Designing a nanobody against a Deinococcus PqqD family protein

The target is a PqqD family protein from Deinococcus: MTHPTEQQYTAIPSIVATDLEDELVLLDPATQQIFSLNASGRAVWLALPASETQLSQRLTEAFDVTAEQAREDVSGLLRRLTSAGLVRAG

The starting nanobody, numbered sequentially along its chain, is: QVQLVETGGGLVQPGGSLKLSCAASGSISSLAAVGWYRQAPGKQRELVATMLSNGSIISEDSVKGRFTISRDNAKNTVYLQMNSLKPEDTAVYYCNAVPSGGQLEQYWGQGTQVTVSS

The two are predicted to dock like this:
Amino acid sequence: MTHPTEQQYTAIPSIVATDLEDELVLLDPATQQIFSLNASGRAVWLALPASETQLSQRLTEAFDVTAEQAREDVSGLLRRLTSAGLVRAG
Amino acid sequence: QVQLVETGGGLVQPGGSLKLSCAASGSISSLAAVGWYRQAPGKQRELVATMLSNGSIISEDSVKGRFTISRDNAKNTVYLQMNSLKPEDTAVYYCNAVPSGGQLEQYWGQGTQVTVSS
Repeated sequence: MTHPTEQQYTAIPSIVATDLEDELVLLDPATQQIFSLNASGRAVWLALPASETQLSQRLTEAFDVTAEQAREDVSGLLRRLTSAGLVRAG
Repeated sequence: QVQLVETGGGLVQPGGSLKLSCAASGSISSLAAVGWYRQAPGKQRELVATMLSNGSIISEDSVKGRFTISRDNAKNTVYLQMNSLKPEDTAVYYCNAVPSGGQLEQYWGQGTQVTVSS
């Protein structure tokens, strides 16, 4: 059950994703830029829309990382994805 | 971390051919994508062709059938074979690399000029 006040993140719908299994390649058609996410970033992207808590739990279940490492990784990745125009809050 | 150097540009007549090379400072087999963009004067930079790590190619419709992207992992080099060149292909061509596991990082070369003119 998600926290009712926790921020949700959503993939920008126009972003095209190519799934290479151990990484994910994103294409932004508006800028024609290409980005790569590693296995944990791929797991984050594929779980959207989601909150940081939900994403962190996904990482701890799928990878050998501590809850603290997962939360730090998710927070940092979401900031970068948002700054790149690939994800939005809300 | 990844340095890219383009060569092979020049002046060519319409209908001619050129082969661009992009030498990478690291292994190109560790790149999620490597390829070519171009920018003509007064225009936005546009994707020409890129090769993903699984061998898939994304290319612009206007160059399909005329331009072929390839790579030589032993030489850490990516090529763009350009045939049937048109004046509209005149631009600075840039090599671009997206590292695997780079988490949104990408690298650009300095560019090489291609001029198609009689």

Every structure and binding effect described here is predicted by computer rather than measured.

Problem: How does Q103E, in the binder's CDR3 loop, compare with the starting design?

Solution: Predicted binding is essentially unchanged. The glutamate forms a salt bridge with target R80 but gives up the glutamine's hydrogen bonds to target N38 and the S36 backbone. Gain and loss appear to cancel, and the starting design remains the running best.

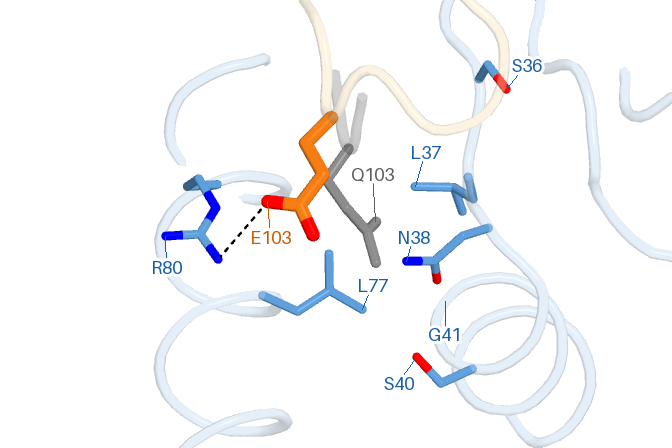
Q103E is shown near target S36, N38 and R80, with the old side chain gray, the new one orange and target residues blue. The close-ups each come from a single predicted structure, whose polar contacts are dashed; only those that persist from model to model count as bonds in the text.

Problem: What does N54S do in CDR2?

Solution: It ranks about level and is not kept. The asparagine rests against target L20, whereas the shorter serine finds no lasting partner. That contact may matter little, or new CDR3 hydrogen bonds may compensate.

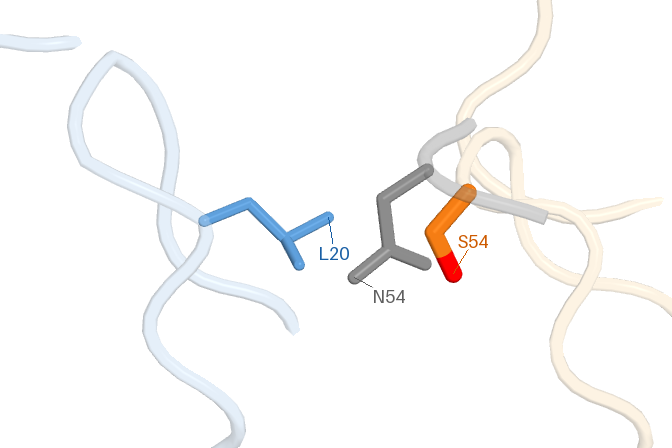
N54S is shown beside target L20.

Problem: What follows from L52F/G101Q/L104V, spanning CDR2 and CDR3?

Solution: Predicted binding is greatly reduced, and the set is discarded. Binder L104 lies against target F35, L37, R80 and L81 and hydrogen-bonds to the S36 backbone; valine reaches only F35 and R80. Binder residue 52 trades target T18 for V25, while 101 stays peripheral. Poorer filling of a largely hydrophobic patch by V104 is a plausible cause, though no mutation is isolated.

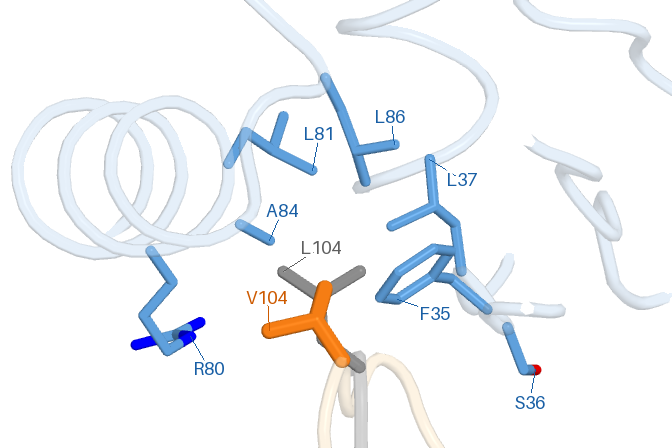
L104V is shown among target F35, L37, R80 and L81.

Problem: How does A33V fare in CDR1?

Solution: The ranking hardly moves, so alanine stays. Valine meets target V25 and I34, where alanine only grazes I34. However, binder V98 loses I34 and binder Q103 loses its backbone bond to target S36, perhaps offsetting the added nonpolar contact.

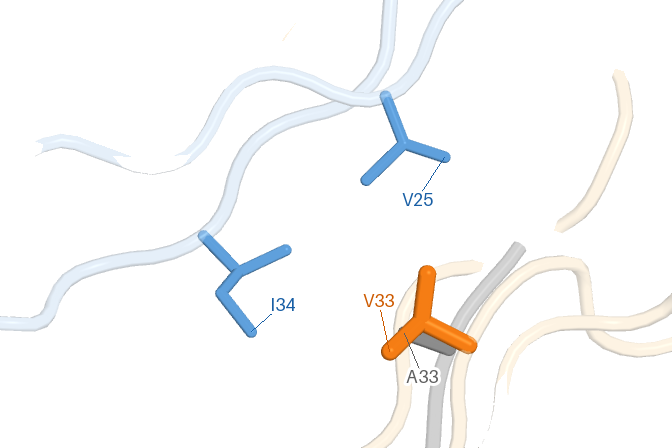
A33V is shown with target V25 and I34.

Problem: What is the effect of Q103M in CDR3?

Solution: Predicted binding is about the same, and the mutation is left out. Methionine keeps the backbone bond to target S36 and adds contact with L37 and L77, but loses the hydrogen bond to N38. Exchanging polar for hydrophobic contact seems an even trade here.

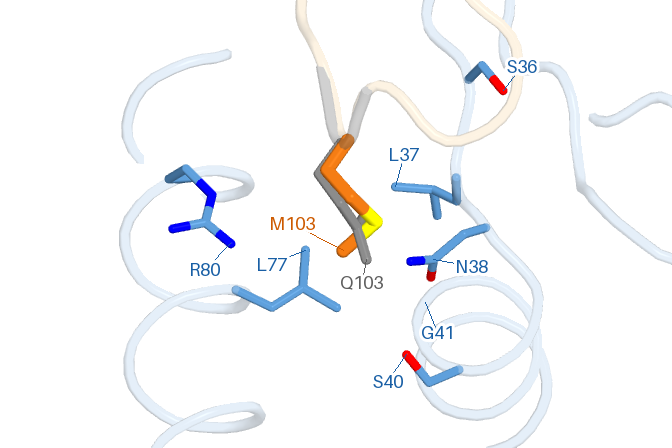
Q103M is shown near target L37, N38 and L77.

Problem: Where does S53K, in CDR2, rank?

Solution: It ranks higher and becomes the running best. Serine scarcely reaches target L20 and E23, while the long, positive lysine forms a salt bridge with E23. This charge pairing probably explains the gain, which comes even though binder L104 loses its contacts with target S36 and L37.

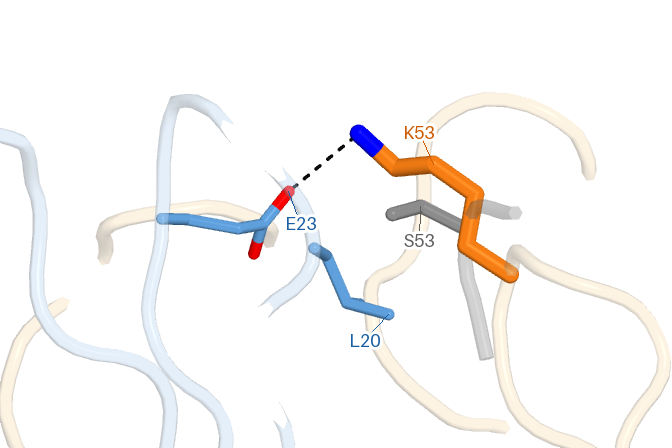
S53K is shown beside target L20 and E23.

Problem: With K53 in the binder, what does Q103E do?

Solution: Predicted binding is improved, and E103 joins K53 in the running best. Glutamate again exchanges hydrogen bonding to target N38 for a salt bridge with R80, on a target helix. This time it also retains the backbone bond to target S36, which may be why a previously neutral mutation now helps.

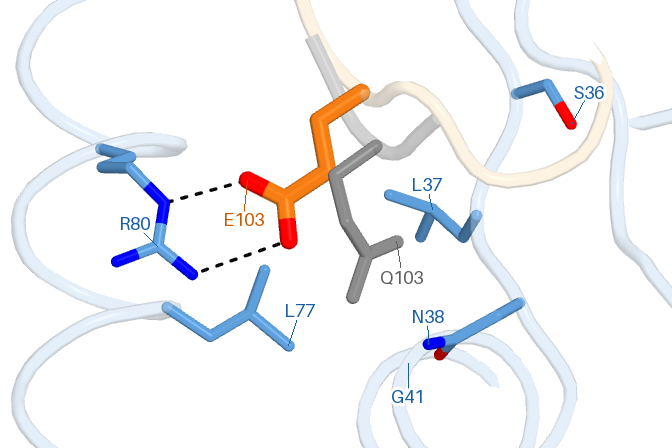
Q103E is shown with target S36, N38 and R80.

Problem: How does the design respond to P99E in CDR3?

Solution: Its rank is much the same, and proline is retained. Both residues only brush target S36, so the added charge has no evident partner.

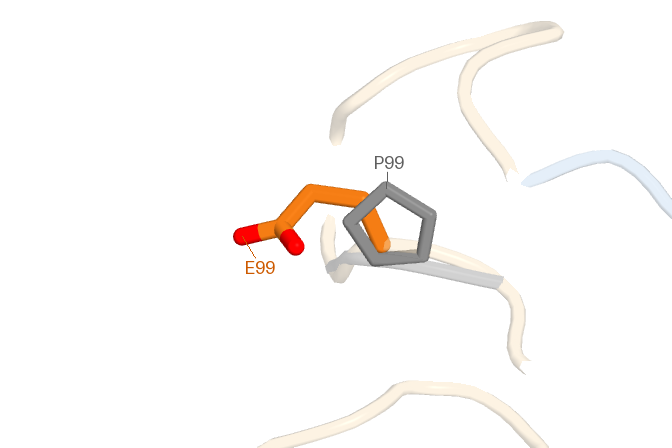
P99E is shown with no target residue near enough to draw.

Problem: What happens with I58P/V98P/P99L, across CDR2 and CDR3?

Solution: The variant ranks lower and is dropped. Binder residue 58 loses target L27, P98 still lies along target I34 and F35 and adds S36, and 99 remains marginal. Despite some gains elsewhere, binder G101, G102 and E103 all lose backbone hydrogen bonds to target S36. Proline restricts backbone shape, so moving it may distort CDR3, but the mutations cannot be judged separately.

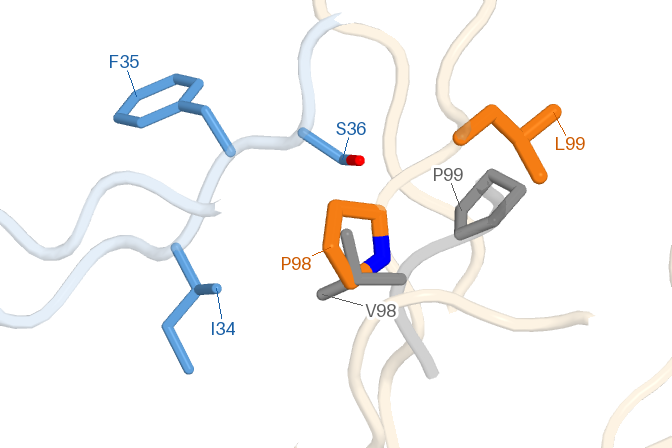
V98P/P99L is shown along target I34, F35 and S36.

Problem: What does L52K do in CDR2?

Solution: Predicted binding is reduced, so leucine stays. Lysine preserves the contacts with target T18 and V25 and even adds a hydrogen bond to T18, so the contacts alone do not explain the result. Partly burying a charge beside nonpolar V25 may be costly.

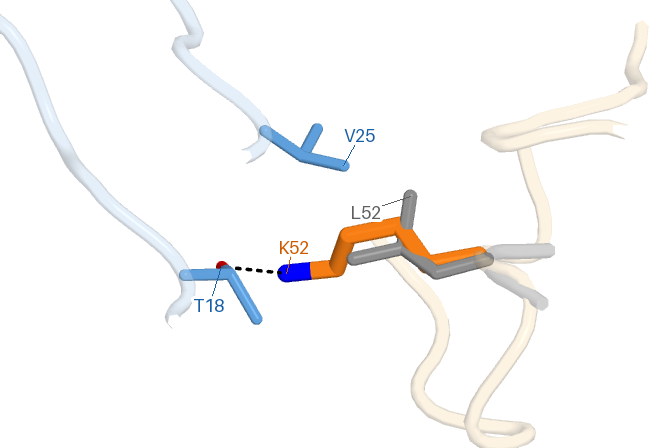
L52K is shown against target T18 and V25.

Problem: How does A32V/A33V/G102N, in CDR1 and CDR3, compare with the running best?

Solution: It ranks higher, and all three mutations carry forward. Where the alanines make only glancing contact, V32 meets target E23 and S36, and V33 meets target V25 and I34. N102 replaces glycine's backbone bond to target S36 with hydrogen bonds to N38, S40 and R80. Both closer packing and the polar network could contribute.

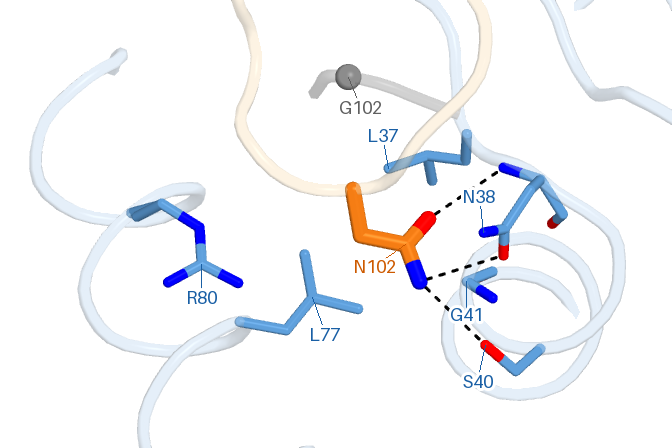
G102N is shown near target N38, S40 and R80, with the old binder overlaid on the new pose.

Problem: What happens when N102G restores the CDR3 glycine while both new valines remain?

Solution: Predicted binding is sharply reduced, and N102 is kept. Glycine has no stable target contact, and the position's bonds to target N38, S40 and R80 disappear. This single reversal shows that asparagine matters in this background, probably by anchoring the loop through those bonds.

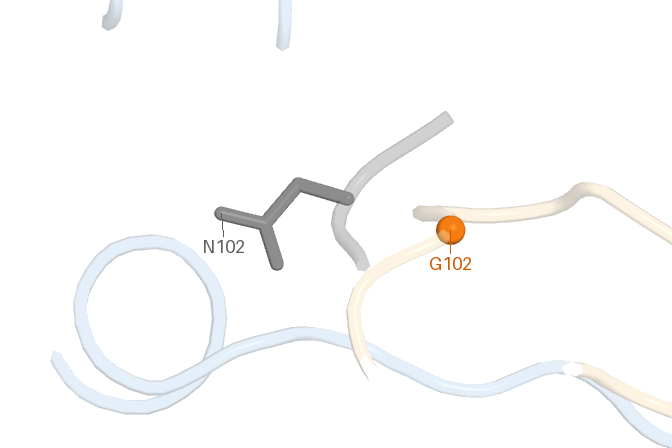
N102G is shown with the old binder overlaid on the new pose and no target residues drawn.

Problem: How does L52V fare in CDR2?

Solution: It ranks about equally and is not adopted. Leucine touches target T18, L20 and V25; valine keeps only L20, which binder K53 now also reaches. Together with L52K, this suggests that nonpolar character matters more here than reach.

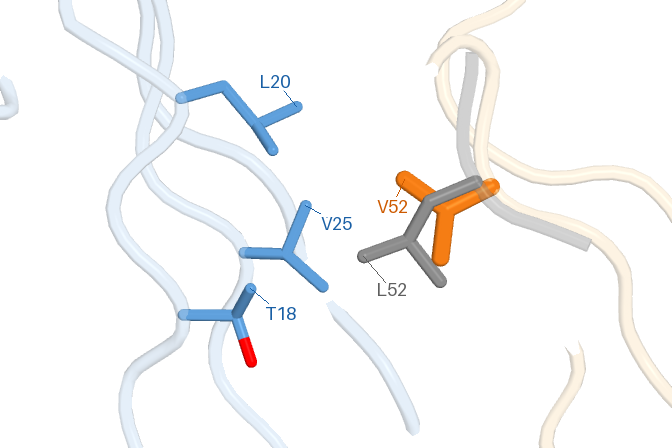
L52V is shown near target T18, L20 and V25.

Problem: What comes of S100R in CDR3?

Solution: Predicted binding is effectively unchanged, and serine stays. Arginine turns a hydrogen bond with target E23 into a salt bridge and lies against that residue. Binder K53 already pairs with E23, so another positive charge may add little.

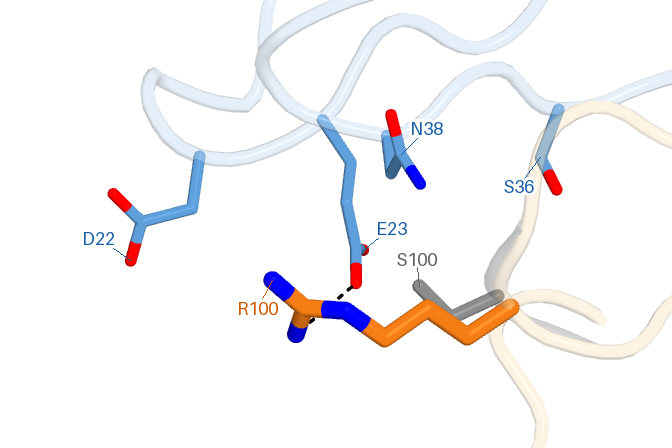
S100R is shown with target D22, E23 and S36.

Problem: Where does V32G/S100V/N102R, in CDR1 and CDR3, rank?

Solution: It ranks far lower and is rejected. The original residues supply packing against target E23 and S36 and hydrogen bonds to E23, N38, S40 and R80. The variant cannot be placed reliably on the target, so its contacts are unknown. Losing binder N102 fits the earlier reversal, but the other mutations may share responsibility.

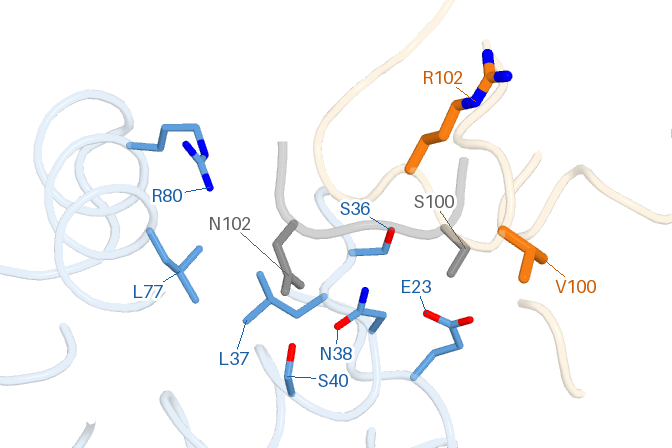
S100V/N102R is shown near target E23, N38 and R80, with the variant superimposed on the earlier design's pose.

Problem: What is the effect of V32W in CDR1?

Solution: Predicted binding is reduced, and valine remains. Tryptophan loses valine's contacts with target E23 and S36 without settling elsewhere, and neighbouring binder V33 loses target V25 and I34. The ring is probably too bulky to let CDR1 sit close.

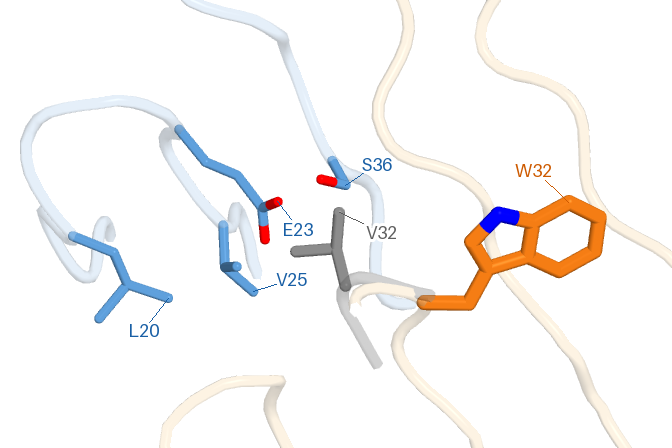
V32W is shown beside target E23, V25 and S36.

Problem: How does the design respond to N54D in CDR2?

Solution: Its rank holds roughly steady, and asparagine is retained. The similarly sized aspartate rests against target L20 just as asparagine does. As with N54S, the position appears tolerant.

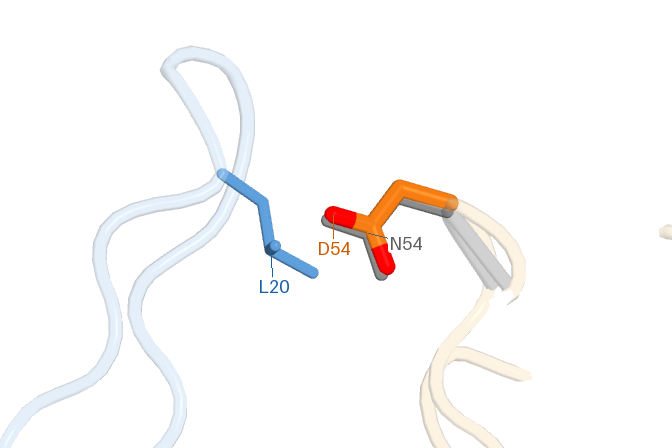
N54D is shown next to target L20.

Problem: What follows from L52E/V98H/S100Q, in CDR2 and CDR3?

Solution: The combination ranks lower and is not kept. E52 loses target T18 but stays against L20 and V25, H98 shifts from target F35 and S36 to I34, and Q100 preserves the hydrogen bond to target E23. Binder Q106 also loses its bond to the target I34 backbone. A charge against nonpolar residues may again be costly, although this trial does not isolate it.

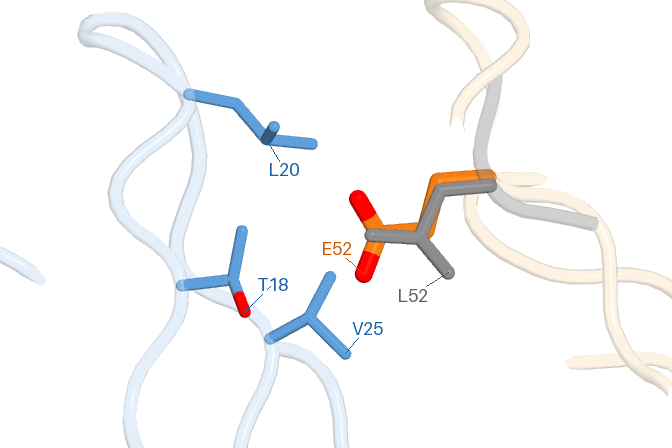
L52E is shown among target T18, L20 and V25.

The overall best design carries A32V/A33V/S53K/G102N/Q103E and ranks far higher than the start, with a confidently predicted interface: QVQLVETGGGLVQPGGSLKLSCAASGSISSLVVVGWYRQAPGKQRELVATMLKNGSIISEDSVKGRFTISRDNAKNTVYLQMNSLKPEDTAVYYCNAVPSGNELEQYWGQGTQVTVSS

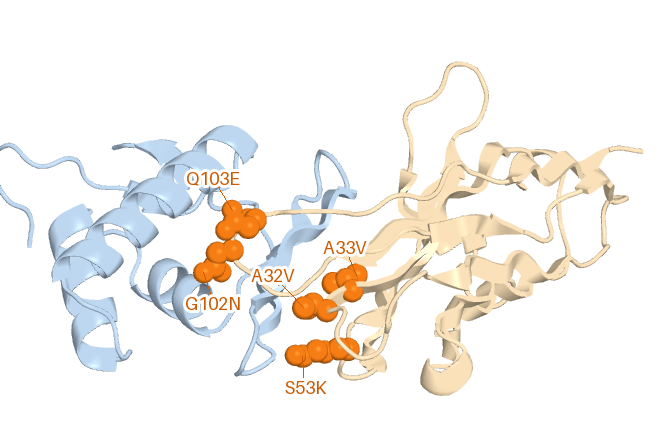
The final complex is shown with the target pale blue, the binder pale orange and the mutated side chains as orange spheres.

Against this target, the predictions favor nonpolar contact along its strands, flanked by matched charges and hydrogen bonds. The best-supported choices are a positive lysine at binder 53 for target D22 and E23, a negative glutamate at 103 for target R80 once K53 is present, and an asparagine at 102 to hydrogen-bond with target N38, S40 and R80.

The modelled packing favors compact valines at binder 32, 33 and 98, an aliphatic residue at 52, and leucine at 104 against target F35, R80 and L81, though several of these preferences rest on combined mutations. Binder Y37, L47 and T50 contact target Q32 or I34 but are untested. Binder 54 and 100 accept some other polar residues without gain.

The predictions argue against a charge at binder 52, a bulky ring at 32 and removal of N102. More tentatively, they disfavor shortening L104 or rearranging prolines where CDR3 runs alongside target S36.